The target is the high-potential iron-sulfur protein from Pseudomonadota.

Target sequence: MTDKISSRRFFLRLSAVSLLAPVLGRLSMAQEALSENDATASALGYKADASTVDDPGYKDGSTCLNCLQFKAGADNSGSCGLFPGKDVSAAGWCRAWVKKS

Starting minibinder sequence: GPFHFFFLFLFNLFLQALLAALKKKIKKIKKSIKTFKKAVKRFKKFAKKTKDKEQKKELKKVIKFLKKAIKKLKKKLKRLKKEAKMMEEMIAAA

A model of the two together, with the target as the first chain:
């Protein structure tokens, strides 16, 4: 047997569960991973794994993690100013790599 | 029934979807060119300010490469715009 008081308490509990807003905020910050086949990524020779780089200008130990443009995110990924709206691999590299100060 | 006309209708919708995808790719490349041009300006400013001689050399090399990458993207953009125009003419002629 449900009554009007029970419905109001249920609604109030749903309102308290609205504290999921911080979780939804984190989900809304999730971004698609940059593909090596993307035209912009390909133009800069982006590799998601720096060990696969075959470029004469590559310096050993150079990765997005230690690049000037990299801002760390979650799970070994982050953002890069050259690929807005995409996540790059922290272990990746591209030809626009510059050491962080 | 007259499945020939239904198939032609579906094929025309397919062509329009392909054109929309091509236009979306064109927009992405235009945005990327703008992003790279802004990055060249940022890297030039940072190269003037940095006291790290090695970092300054790296920035100058990267600026040259970014300018080459912009040229490559502009060439691709021109080809894609040409393809989009041809596809629009094909759809209009059908």
């Amino acid at each position: 047997m449900t009554d009007k008081i029970s419905s109001r308490r249920f609604f109030l509990r749903l309102s308290a569960v609205s504290l999921l807003a911080p979780v939804l905020g984190r989900l809304s910050m999730a971004q698609e991973a940059l593909s090596e086949n993307d035209a912009t990524a390909s133009a800069l020779g982006y590799k998601a794994d720096a060990s696969t780089v075959d470029d004469p200008g590559y310096k050993d130990g150079s990765t997005c993690l230690n690049c000037l443009q990299f801002k760390a995110g979650a799970d070994n990924s982050g953002s890069c100013g050259l690929f807005p709206g995409k996540d790059v691999s922290a272990a990746g590299w591209c030809r626009a790599w510059v050491k962080k100060s | 029934g007259p499945f020939h006309f239904f198939f032609l209708f579906l094929f025309n919708l397919f062509l329009q979807a392909l054109l929309a995808a091509l236009k979306k790719k064109i927009k992405k490349i235009k945005k990327s060119i703008k992003t790279f041009k802004k990055a060249v300006k940022r890297f030039k400013k940072f190269a003037k300010k940095t006291k790290d001689k090695e970092q300054k050399k790296e920035l100058k090399k990267v600026i040259k490469f970014l300018k080459k990458a912009i040229k490559k993207l502009k060439k691709k953009l021109k080809r894609l715009k040409k393809e989009a125009k041809m596809m629009e003419e094909m759809i209009a002629a059908a």

Every structure here, like every gain, loss or tie, is computed rather than measured.

The first step makes three replacements in the binder, F36->L, Q55->H and L73->Y, and is predicted to leave it inferior to the starting design. F36 rests against the target's T40, L44 and L82, whereas leucine keeps only L44. Q55 hydrogen-bonds to the target's S101 and K99 backbone, while histidine merely grazes V98 and K99, and the binder's D52 and E58 also lose their links to K99. Y73 adds hydrogen bonds to the backbone of target A39 and T40, apparently too little compensation. No single replacement can be blamed, and the starting design remains the incumbent.

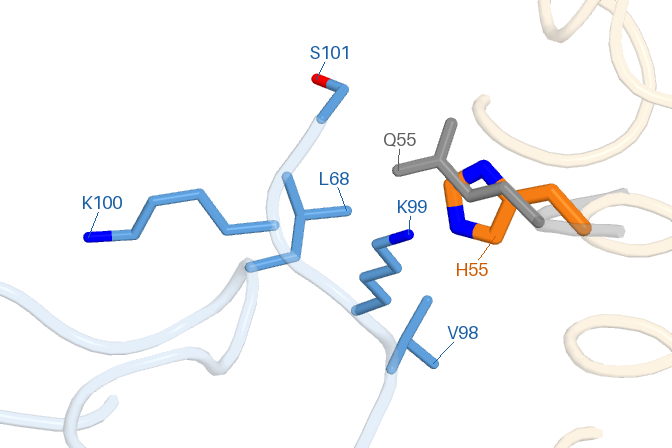
Q55->H, with the old side chain in gray, the new one in orange and target residues L68, V98, K99, K100 and S101 in blue. Each close-up shows one of several predicted models, with close polar atoms joined by dashes; some don't hold up in repeat predictions, and the text doesn't count them.

Next comes F36->T alone. Predicted verdict: a large loss. With threonine in place of the ring, the binder has no reliable placement on the target, so there are no new contacts to read. A small, polar side chain probably cannot cover the nonpolar surface of target L44 and L82. F36 stays.

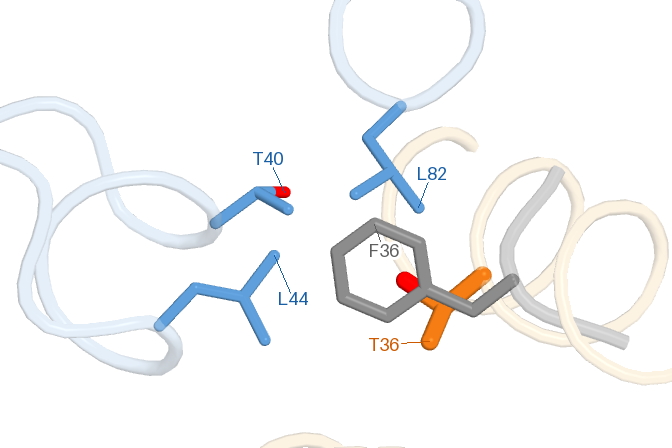
F36->T beside target residues T40, L44 and L82.

After E58->Q, modelled binding moves upward. Glutamate, on the binder's second helix, forms a salt bridge with target K59 and a hydrogen bond to the K99 backbone. Glutamine gives up the bridge, keeps the hydrogen bond and settles against target W97, V98 and K99. Farther along, the binder's L66 reaches target L82 and its A69 meets target L44, although its K72 nears the like-charged target R95. A neutral amide is cheaper to bury than a carboxylate, which may explain the gain. This design becomes the incumbent.

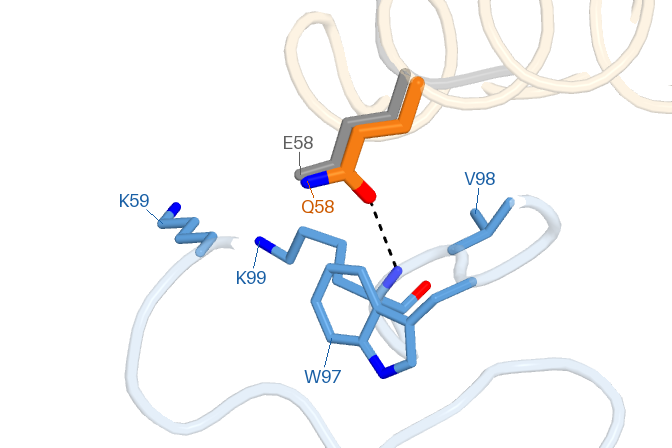
E58->Q with target residues K59, W97, V98 and K99.

K25->D is expected to leave the binder on par with the incumbent. Neither side chain at this first-helix position keeps a lasting contact with the target, which is presumably why even a charge reversal matters little. The replacement is not kept.

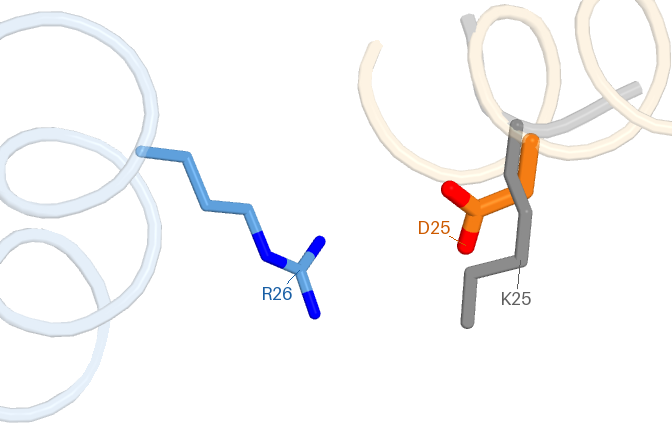
K25->D and target R26, with the old binder laid onto the new pose.

The next step combines R42->M, E54->L and Q55->A. Computed verdict: a large loss. In the incumbent, R42 only brushes target Q69 and G81, and E54 brushes K99, but Q55 lies against K99 and hydrogen-bonds to its backbone and to S101. The variant finds no dependable pose. Losing the glutamine's bonds is a plausible cause, though the three effects cannot be separated. All three are discarded.

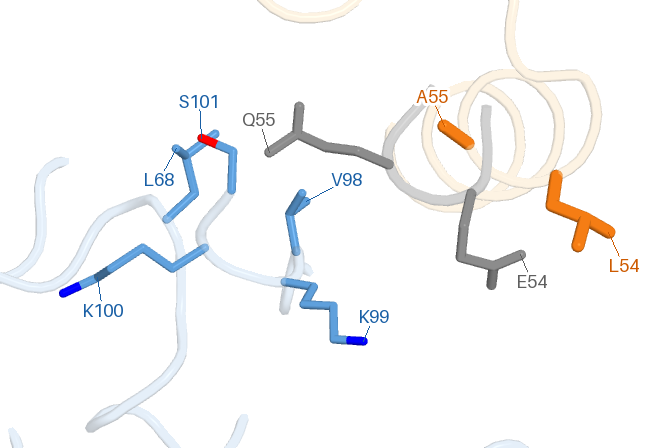
Q55->A and E54->L with target residues L68, V98, K99, K100 and S101.

With L59->Y, predicted binding rises. Both leucine and tyrosine lean from the second helix onto target V98, and the binder's F43 now joins them there. Meanwhile, binder F46 loosens from target L68, and binder D52 and Q55 lose their salt bridge and backbone hydrogen bond, respectively, with target K99. Fuller nonpolar cover of V98 may outweigh those exposed polar links. The Y59 design takes over as incumbent.

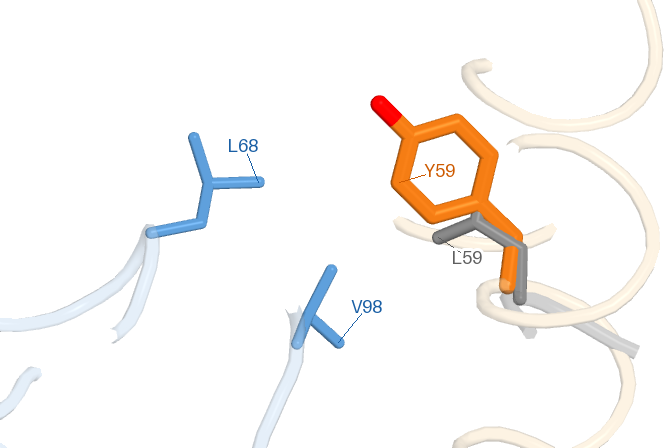
L59->Y with target L68 and V98, the old binder superimposed on the new pose.

Together, L18->V, K25->D and F36->T are predicted to make the binder far inferior to the incumbent. Positions 18 and 25 hold no stable contact before or after. F36 covers target L44 and L82, which threonine fails to hold. The binder shifts, losing the bond from Q58 to the target's K99 backbone and the contact of L73 with target A43. The earlier single replacements point to F36->T as the likely cause, though L18->V is untested alone. None is retained.

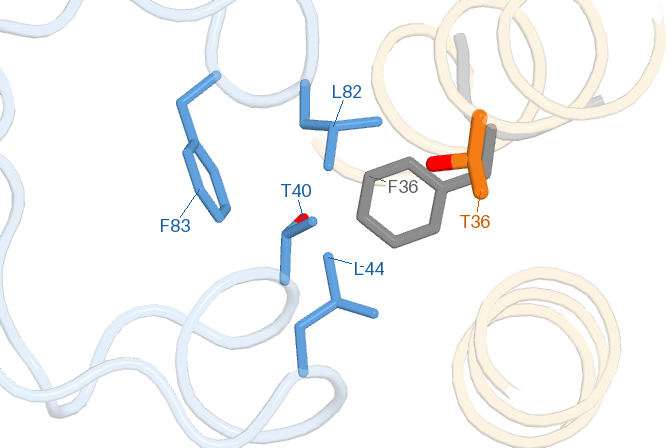
F36->T among target residues T40, L44, L82 and F83.

Now consider V62->I. Modelled verdict: a large loss. Both side chains sit against target A96 and V98, but the binder's Q58 loses its hydrogen bond to the target's K99 backbone. The extra carbon may push the second helix away from this loop, although the contacts alone hardly explain so large a drop. Valine stays.

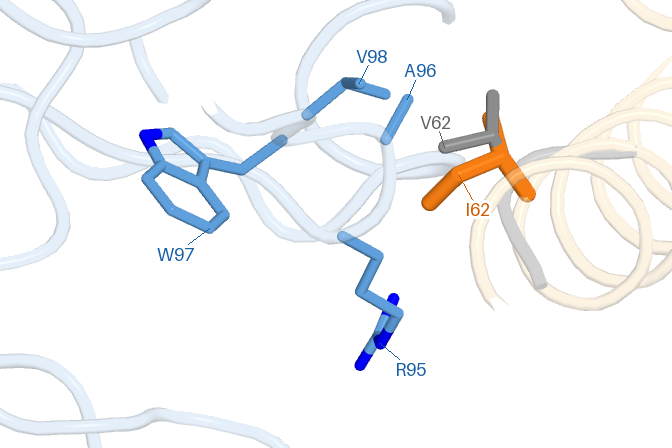
V62->I facing target residues R95, A96, W97 and V98.

After F14->Y, computed binding moves neither up nor down. Neither ring, early in the first helix, engages the target consistently, so the added hydroxyl seems to have no partner there. The incumbent keeps F14.

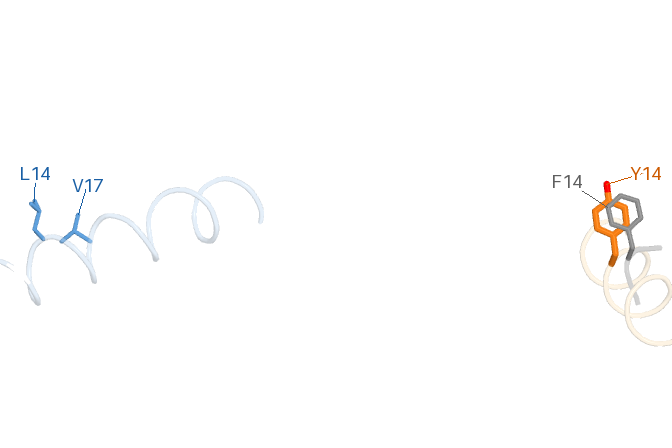
F14->Y shown with target residues L14 and V17.

L66->F is expected to leave the binder far weaker than the incumbent. Leucine reaches from the second helix to target L44 and L82, the same pair that binder F36 covers. With phenylalanine, the complex has no trustworthy arrangement. Both residues are hydrophobic, so shape is the likelier problem: a rigid ring may not fit where leucine does. L66 is retained.

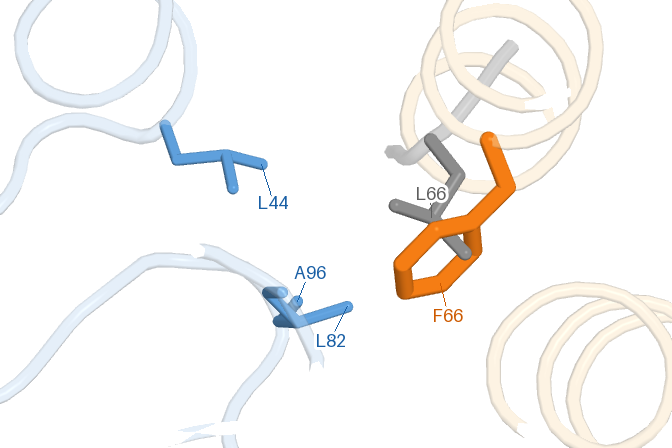
L66->F with target residues L44, L82 and A96.

The following step tries F46->H. Predicted verdict: neutral. By now this first-helix phenylalanine only skims target L68. Histidine makes no persistent contact, while the binder's Y59 picks up L68, perhaps making up for what little is lost. The incumbent is unchanged.

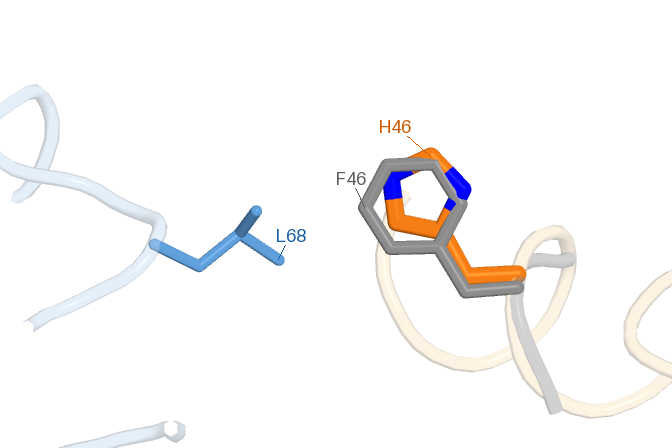
F46->H and target residue L68.

K24->N, F65->M and L66->Y together give a binder predicted to be much poorer than the incumbent. Beforehand, K24 has no regular partner, F65 lies along target R95, and L66 meets target L44 and L82. Afterward, the binder cannot be placed with any certainty. Another aromatic ring at position 66 fits the idea of crowding, but the other replacements may contribute. All are set aside.

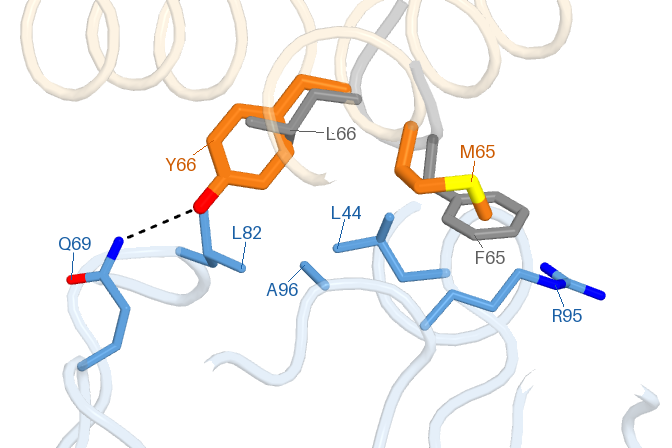
L66->Y and F65->M with target residues L44, Q69, L82, R95 and A96.

With A69->V, modelled binding falls sharply. Alanine tucks against A43 and L44 on a target helix, whereas valine touches only L44. The binder's L66, one turn away, loses both target L44 and L82. New contacts from binder F46 and Y59 to target L68, and from F65 to target L44, do not make up the difference. The branched side chain probably props the surfaces apart, and A69 stays.

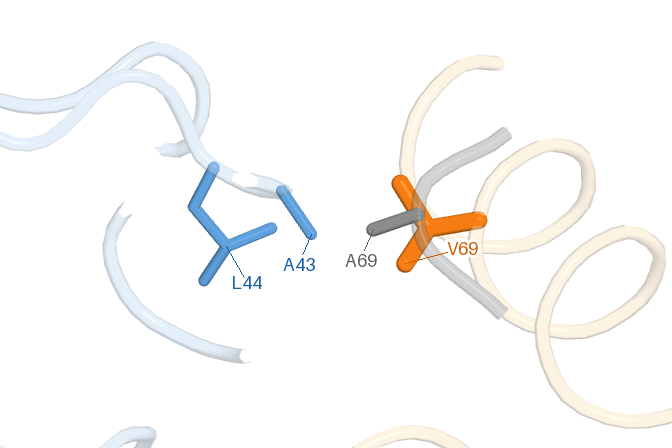
A69->V opposite target residues A43 and L44.

F65->Y leaves the binder level with the incumbent in predicted affinity. Either ring lies against target R95, suggesting that the flat aromatic face makes the contact and the hydroxyl adds little. F65 is kept.

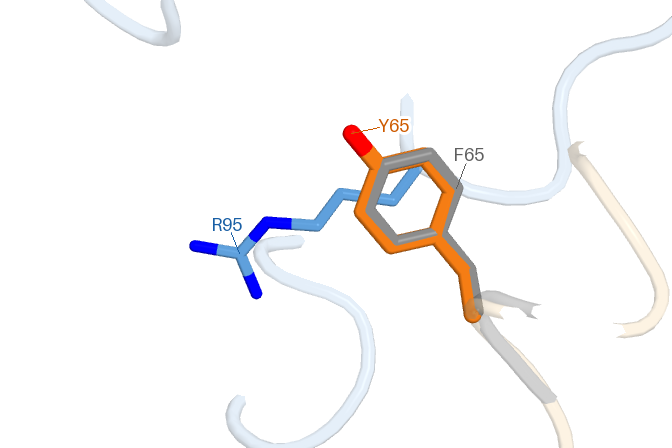
F65->Y alongside target residue R95.

Another step joins S32->G, R79->E and M87->V. Computed verdict: a gain. Serine rests on target T40, which glycine scarcely reaches, and positions 79 and 87 have no sustained target contact in either form. Elsewhere, binder I29 gains target A39 as K76 loses it, F36 adds target F83, and F46 returns to target L68. Removing a side chain may let the first helix settle closer, but no replacement can take sole credit. All three enter the incumbent.

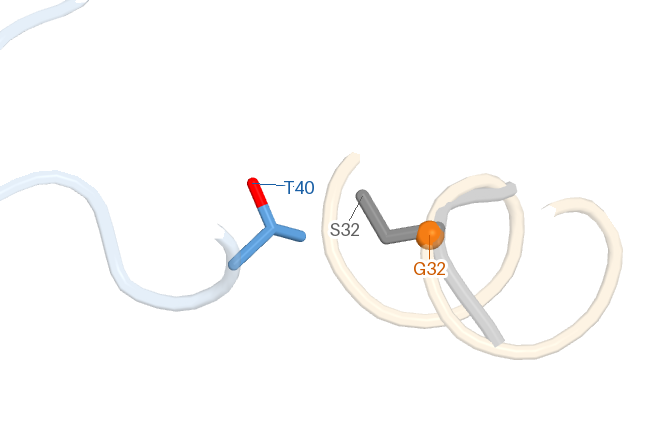
S32->G and target T40, with the old binder overlaid on the new pose.

After L22->I, I29->T and K38->R, predicted binding holds about level. Positions 22 and 38 lack a steady partner either way. Threonine drops isoleucine's contact with target A39, which binder K76 takes back, and F36 loses target F83. These contacts appear dispensable or easily offset, and the incumbent stands.

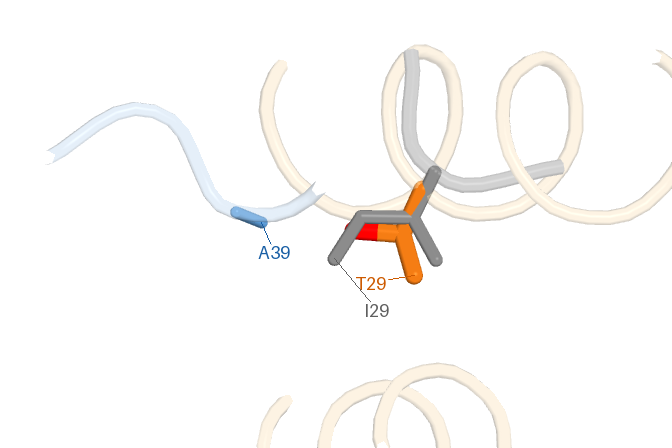
I29->T with target residue A39.

The best design overall therefore carries S32->G, E58->Q, L59->Y, R79->E and M87->V. It is predicted to bind far better than the start, and its interface is modelled with confidence.

Final sequence: GPFHFFFLFLFNLFLQALLAALKKKIKKIKKGIKTFKKAVKRFKKFAKKTKDKEQKKQYKKVIKFLKKAIKKLKKKLKELKKEAKMVEEMIAAA

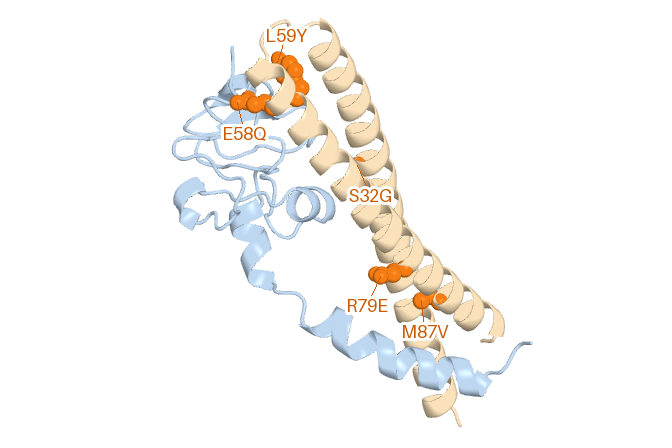
The whole final complex, with the target in pale blue, the binder in pale orange and side chains that differ from the start as orange spheres.

The predictions favor a binder whose two helices fit closely over two patches of the target. At the patch around target L44 and L82, they favor a large hydrophobic ring at binder position 36, leucine at 66 and a small alanine at 69. Along the target loop from R95 to K99, they favor a neutral glutamine at 58 that hydrogen-bonds to the backbone, tyrosine at 59, a compact valine at 62, and either phenylalanine or tyrosine at 65. The binder's T35, R42, F43 and L73 add contacts around these patches, though none is tested alone, while positions 14, 25 and 46 tolerate the replacements tried.

The predictions disfavor a small polar residue at 36 and extra bulk at 62, 66 or 69, even when the change looks conservative. Replacing Q55 also deserves caution, though that evidence comes only from combined replacements. Overall, modelled binding seems to depend more on well-fitted side chains than on keeping exposed salt bridges.